Mutating a nanobody against a bacterial DUF6908 protein

The target was a bacterial DUF6908 domain-containing protein, and the sequence used may represent just one domain of it. Its site combined a helical stretch with nearby strands and loops, presenting aromatic side chains among polar and charged ones. All structures and binding outcomes described here were computed, and none was measured.

Target sequence: MLFLTHLTTLEPALLNRTGTAVKIVNEPYMALTVENIGLGPRGLPALSICHYGEQNGDLMRDPEMCFELEIEGDRLKEAHPYYFRNDYAGFEQNAIDEDTKIICARMIREQRAFSETWSRNLIEQGFLRAHQATKSA

Starting nanobody (VHH) sequence: QVQLQESGGGLVQPGGSLRLSCIASGRTDSLYYMGWFRQVPGKERTFVSGIFWFNGAAYYVNSVKGRFTISRDRAKNTVYLQMNSLKPEDTAVYYCAAKLIGEPGWYWGQGTQVTVSS

A model of the two together, with the target as the first chain:
Amino acid sequence: MLFLTHLTTLEPALLNRTGTAVKIVNEPYMALTVENIGLGPRGLPALSICHYGEQNGDLMRDPEMCFELEIEGDRLKEAHPYYFRNDYAGFEQNAIDEDTKIICARMIREQRAFSETWSRNLIEQGFLRAHQATKSA
Amino acid sequence: QVQLQESGGGLVQPGGSLRLSCIASGRTDSLYYMGWFRQVPGKERTFVSGIFWFNGAAYYVNSVKGRFTISRDRAKNTVYLQMNSLKPEDTAVYYCAAKLIGEPGWYWGQGTQVTVSS
């Protein structure tokens, strides 16, 4: 996911410090939050990336995805999707079983394809520029 | 921008079936979720069914589970609602709806009338 490669270059703590979070406001689009959530199901560092919508004052994940990180040196080499969630539909998809660690290859392919589309949209919608603008201010 | 065009509404007797279709055009490369809402005159639109574009996972309001089936054809940018065992309470204008990734709002079709009556 190219967006995460760029963002983690700008915010290296996302790769190595649990609880590090970046929120990007980019109207008229939903705000985006990226957070280091500690370790994923296979013990690799993990990130959550989430658009938040709002329903009656409650934040709704629309969607959230989680990725295990392949880090080379101090750079993100690859983000491996393992989780998708949408709060409006009550839908959740774990591509890696928490107990057995068995991988559903179909779910991985589907989630990776979606993440590539999402990455392109985030870049075209100007989320990297919006983040950089708040750092410069 | 995405534009939505519904078809397939009509008049049917109780117990009958109808199949609604909705074709999306425009920014379809960012389609995230498509579905159906319905509206009875004087009331708010209510959710009926929806489907995630990337994997085909489907969701239904309880009142239509087992009777309605949503599906999608990504090659045709089309979502379908197969409505079986129709009841008079299913009478409404049915609206196709779509969400694009990252946008907070819905895109809407013009609506198609479904009438279930003896």

Residues are numbered sequentially along each chain, without an antibody numbering scheme. In the starting model, the binder's CDR1 reached the target's D62, R120 and N121, CDR2 lay against the target's F84, F91 and F114, and CDR3 ran from the target's helical residues to its loop at Y29 and M30. Each variant was made from the best design so far, called the current lead, and compared with it. All mutations were in the binder.

1. F54I in CDR2 made predicted binding far weaker. The phenylalanine had packed against the target's F84, E110 and F114, whereas isoleucine only grazed A113 and F114. The binder's Y32 also lost contact with the target's P63 and F84. A short, branched side chain apparently could not replace the ring, despite being hydrophobic.

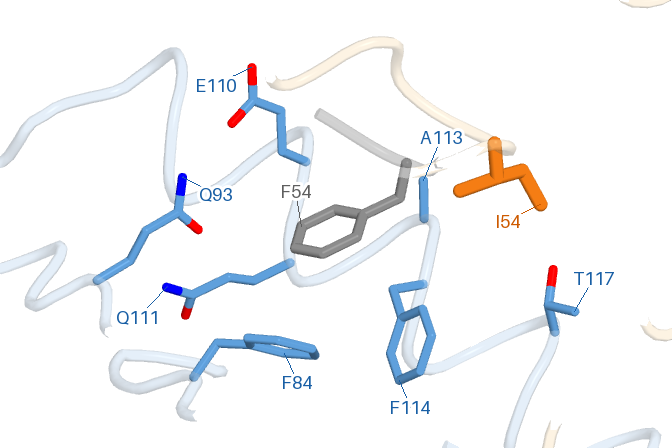
F54I is shown near the target's F84, E110 and F114, with the old side chain gray, the new one orange and target residues blue. The close-ups each come from a single predicted structure, whose polar contacts are dashed; some don't hold up in repeat predictions, and the text doesn't count them.

2. With S30H in CDR1 and F54Y in CDR2, predicted binding was weaker. Histidine kept serine's hydrogen bond to the target's N121 and also packed against it. Tyrosine retained the ring's contacts and added a hydrogen bond to the target's Q93, while the binder's D29 lost its backbone hydrogen bond to the target's R120. The new contacts did not explain the decline, and neither mutation could be blamed alone.

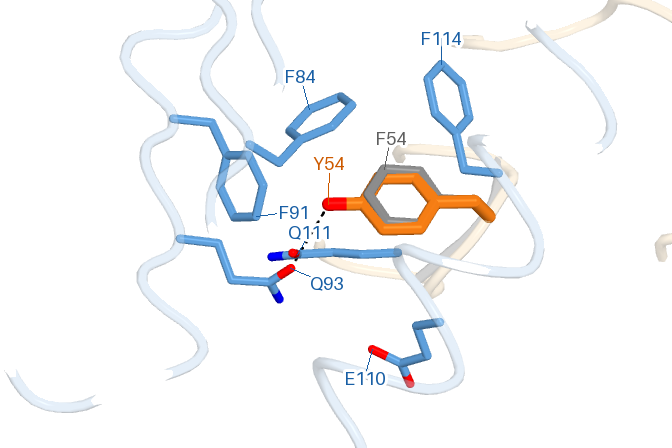
F54Y is shown with the target's F84, Q93, E110 and F114.

3. E103Y in CDR3 left predicted binding about the same. Both glutamate and tyrosine packed against the target's Y29, suggesting that this contact needed neither a negative charge nor a ring. The starting design remained the current lead.

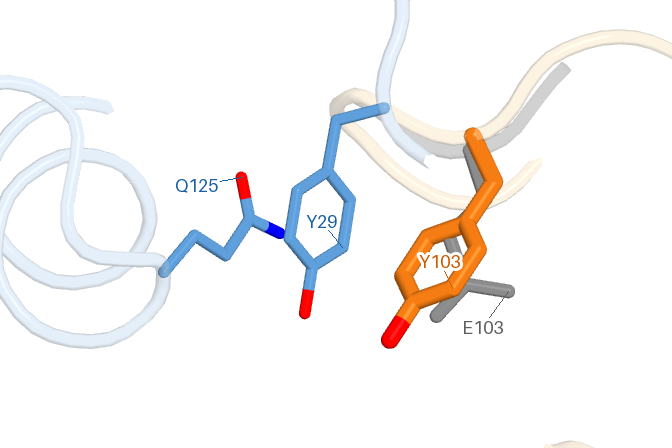
E103Y is shown beside the target's Y29 and Q125.

4. S30G in CDR1 and K99R in CDR3 together gave stronger predicted binding, and both were carried forward. Glycine gave up the hydrogen bond to the target's N121, only brushing that residue and T117. Arginine preserved lysine's salt bridge to the target's D62. Its guanidinium group may have met the carboxylate better, or glycine may have let CDR1 settle differently, but neither was tested alone. The contacts offered no clear reason for the gain, especially as the binder's D29 now sat near the target's like-charged E124.

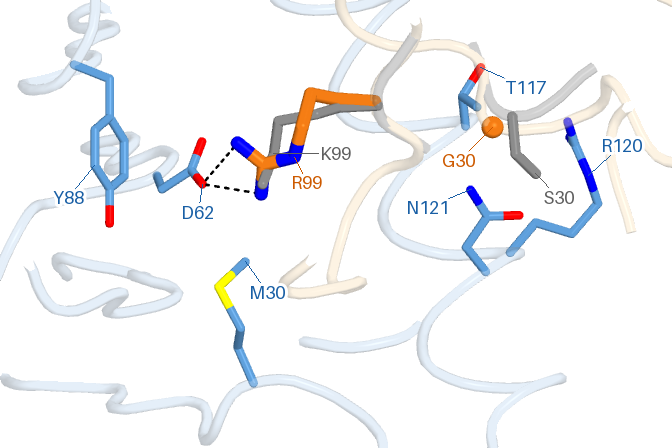
K99R and S30G are shown with the target's D62, T117, R120 and N121.

5. Predicted binding weakened with F52L in CDR2. Phenylalanine had covered the target's F84, N86, A89 and F91, while leucine reached only F84 and F91. The smaller side chain probably filled this largely hydrophobic strand-and-loop surface less completely in this background.

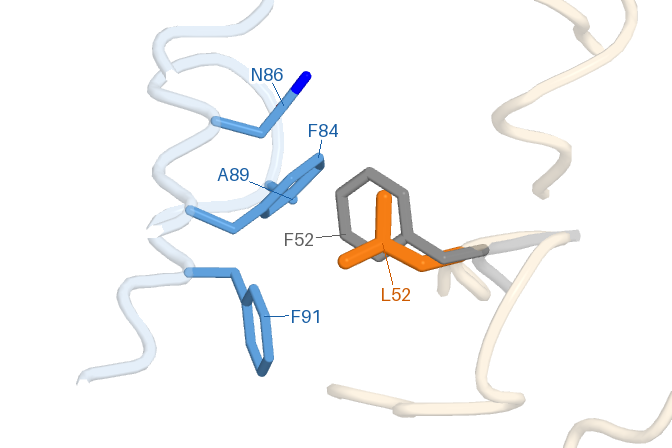
F52L is shown against the target's F84, N86, A89 and F91.

6. I101T in CDR3 resulted in weaker predicted binding. Threonine kept isoleucine's packing against the target's F114 and W118 and its backbone hydrogen bond to Q125, and added a hydrogen bond to N121. Nearby, the binder's P104 lost contact with the target's M30. That shift in the loop may have mattered, since the contacts at position 101 did not themselves account for the result.

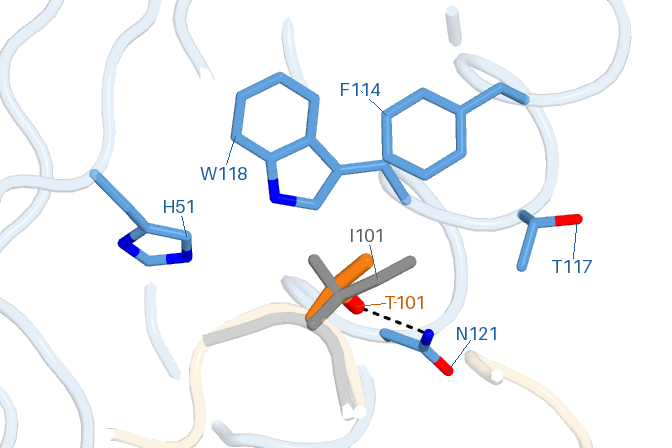
I101T is shown with the target's F114, W118 and N121.

7. G105W in CDR3 strengthened predicted binding and joined the current lead. Glycine had made no steady contact with the target, but tryptophan packed against its P28 and Y29. The broad indole ring suited a proline and a tyrosine, and probably helped by extending the interface along this loop.

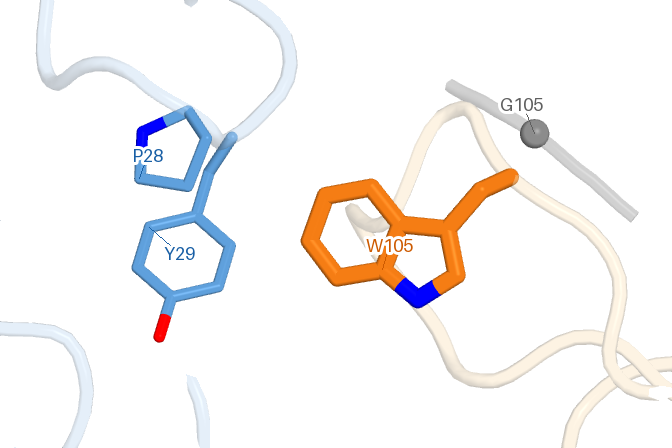
G105W is shown beside the target's P28 and Y29.

8. Under F54E, predicted binding was far weaker. In the current lead, the binder's F54 packed against the target's F84, E110, Q111 and F114, whereas glutamate lay against only A113 and F114. Losing the ring was a likely cause, perhaps compounded by placing a negative charge in a partly hydrophobic site near the target's E110.

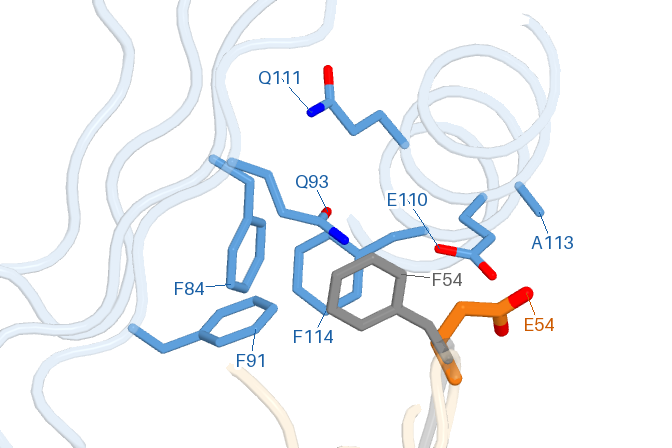
F54E is shown with the target's F84, E110, A113 and F114.

9. Combining F54V and Y59I in CDR2 produced far weaker predicted binding. Valine touched the target's E110 and F114 but missed F84 and Q111. Isoleucine at 59 kept tyrosine's contact with the target's A89 but lost F91. The effects could not be separated, although the result fitted the earlier cost of removing the ring at 54.

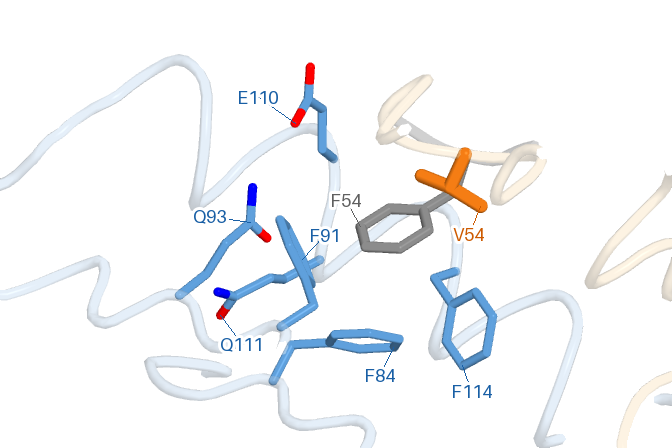
F54V is shown near the target's F84, E110, Q111 and F114.

10. Y33I in CDR1 led to stronger predicted binding, so it was retained. Tyrosine had no steady target contact in the current lead, and isoleucine made only a glancing one with the target's N86. Direct contacts did not explain the gain. The smaller side chain may have helped the neighboring binder residues settle against the target.

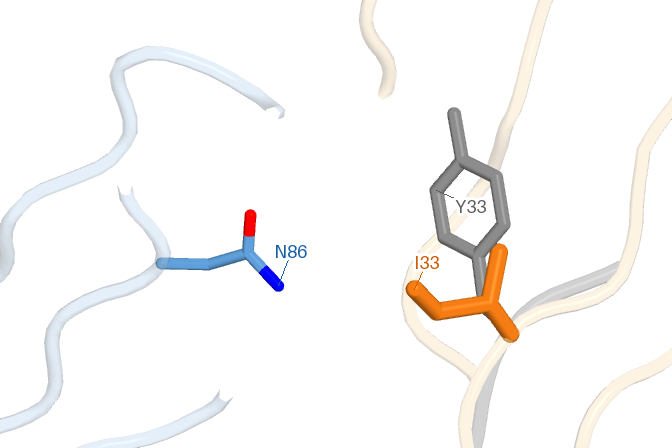
Y33I is shown near the target's N86.

11. Predicted binding was essentially unchanged by I101S. Serine lost isoleucine's contact with the target's T117 but kept F114, W118 and the backbone hydrogen bond to Q125, and it added a hydrogen bond to N121. The binder's R27, D29 and G30 also gained hydrogen bonds to the target's R120 or N121, which may have offset the reduced hydrophobic bulk. The current lead kept I101.

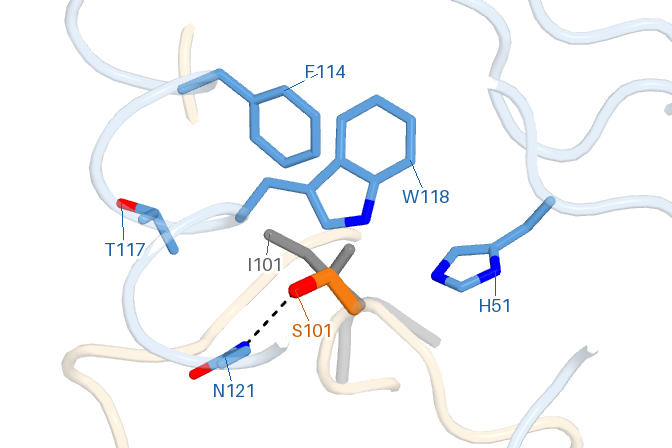
I101S is shown with the target's F114, T117, W118 and N121.

12. I101L made little difference to predicted binding and was not adopted. Leucine exchanged contact with the target's T117 for P63, keeping F114, W118 and the backbone hydrogen bond to Q125. The binder's W105 lost contact with the target's Y29. The aromatic patch around position 101 seemed to accept either branching pattern.

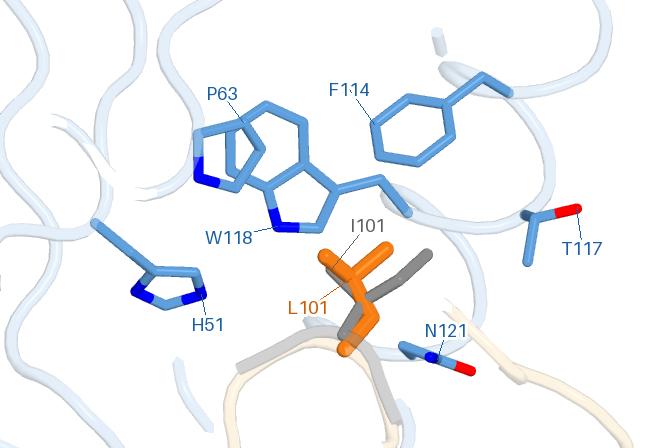
I101L is shown with the target's P63, F114, T117 and W118.

13. F52L, now in a lead carrying W105 and I33, left predicted binding about level. Leucine again kept the target's F84 and F91 while losing N86 and A89, and the binder's Y59 gained contact with the target's Y88. The contrast with variant 5 suggested that the cost of leucine depended on its background. F52 stayed.

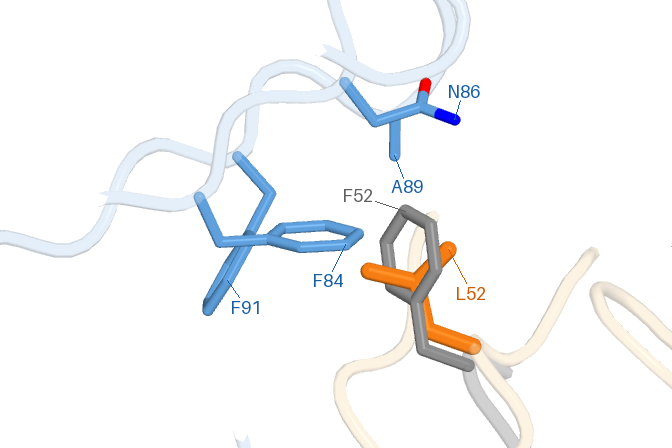
F52L is shown with the target's F84, N86, A89 and F91.

14. For F52W, predicted binding came out weaker. Tryptophan covered the same target residues as phenylalanine, namely F84, N86, A89 and F91. However, the binder's F54 lost the target's Q111, and the binder's W105 lost the target's Y29. The larger ring may have nudged the nanobody out of position without adding useful contact.

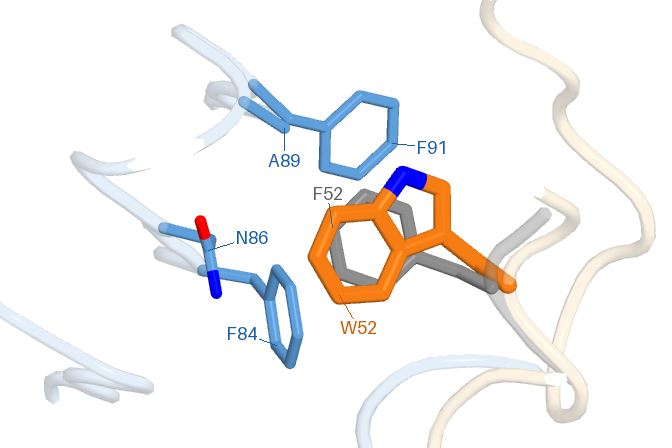
F52W is shown against the target's F84, N86, A89 and F91.

15. P104M in CDR3 had no clear effect on predicted binding, and proline was kept. Both side chains packed against the target's M30, suggesting that a flexible nonpolar residue could serve here as well as the rigid ring.

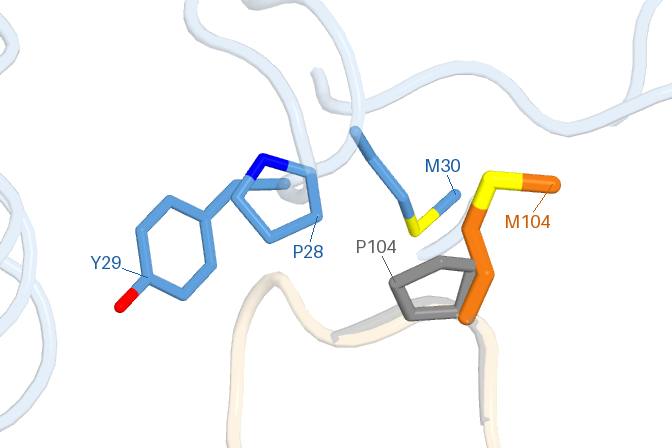
P104M is shown beside the target's P28, Y29 and M30.

16. With W105Y, predicted binding stayed about the same. Tyrosine made no steady target contact where tryptophan had packed against P28 and Y29, and the binder's I101 lost its backbone hydrogen bond to the target's Q125. The contacts did not explain this tolerance, which cast doubt on packing as the whole reason for the gain in variant 7. Replacing glycine may also have restrained the loop. The current lead kept W105.

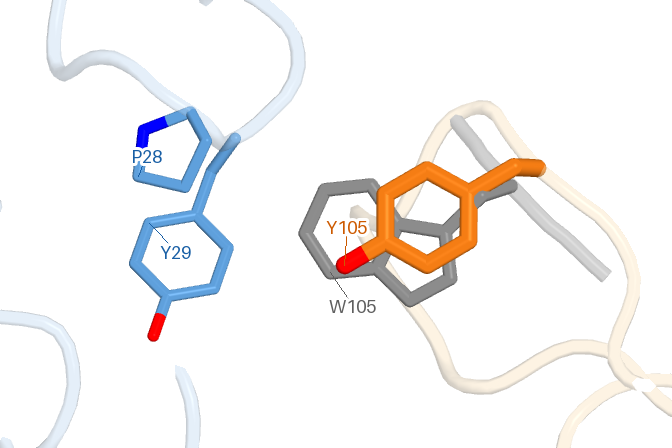
W105Y is shown near the target's P28 and Y29.

17. I101T, repeated in the current lead, left predicted binding roughly unchanged and was not retained. Threonine lost the target's T117, kept F114, W118 and the backbone hydrogen bond to Q125, and again hydrogen-bonded to N121. Unlike in variant 6, the binder's P104 stayed on the target's M30, and the binder's D29 and G30 gained backbone hydrogen bonds to the target's R120 and N121. The surrounding loops may have decided how well threonine was tolerated.

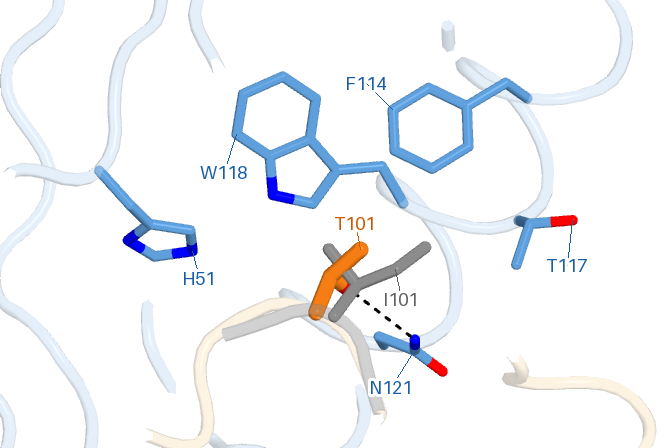
I101T is shown with the target's F114, T117, W118 and N121.

18. Y32N in CDR1 with Y59L in CDR2 made predicted binding far weaker. Y32 had hydrogen-bonded to the target's D62 and N86 and packed against D62, P63 and F114, but asparagine kept only the hydrogen bond to D62. Leucine at 59 preserved the contact with the target's A89. The contacts pointed toward Y32N as the likelier cause, though it was not tested alone.

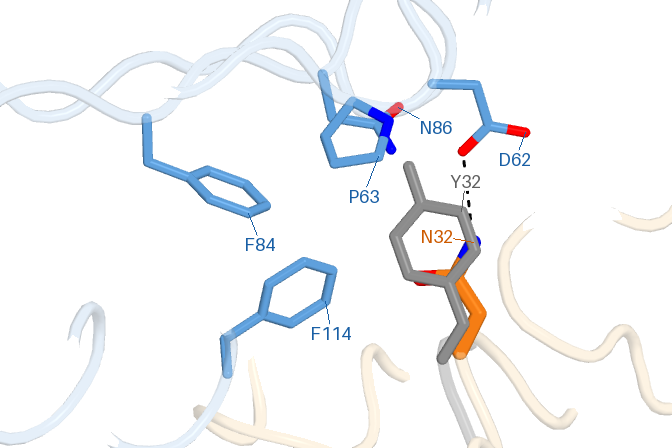
Y32N is shown with the target's D62, P63, N86 and F114.

The best design was variant 10, carrying S30G, Y33I, K99R and G105W. Its predicted binding was far stronger than that of the starting nanobody, and its interface was modelled with confidence.

Final sequence: QVQLQESGGGLVQPGGSLRLSCIASGRTDGLYIMGWFRQVPGKERTFVSGIFWFNGAAYYVNSVKGRFTISRDRAKNTVYLQMNSLKPEDTAVYYCAARLIGEPWWYWGQGTQVTVSS

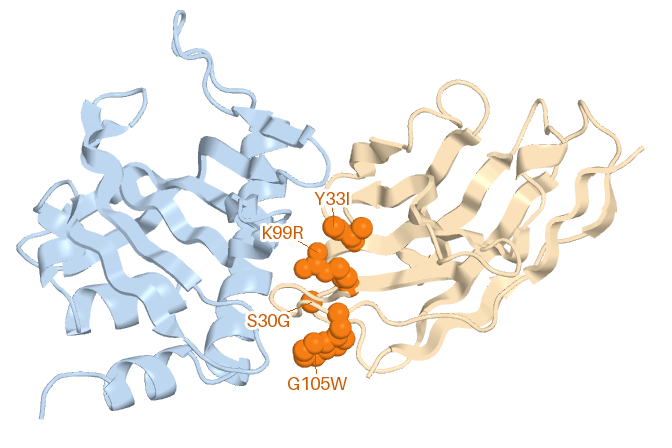
The final complex is shown with the target pale blue, the binder pale orange and the side chains that differ from the start as orange spheres.

For this target, the predictions favored an aromatic core in the binder. The clearest preference was for phenylalanine at 54, against the target's F84, E110, Q111 and F114. They also favored phenylalanine at 52, over the target's F84 and F91, and, less conclusively, tyrosine at 32, combining packing with hydrogen bonds to the target's D62 and N86. Around that core, they supported a basic residue at 99 facing the target's D62, with arginine and G30 favored as a pair, along with isoleucine at 33 and tryptophan or tyrosine at 105. Positions 103 and 104 tolerated the substitutions tried, and in the best design position 101 accepted aliphatic or small polar side chains. The predictions argued against aliphatic or acidic residues at 54, tryptophan at 52 and removing the tyrosines at 32 and 59 together. Extra hydrogen bonds alone were no reliable route to stronger predicted binding.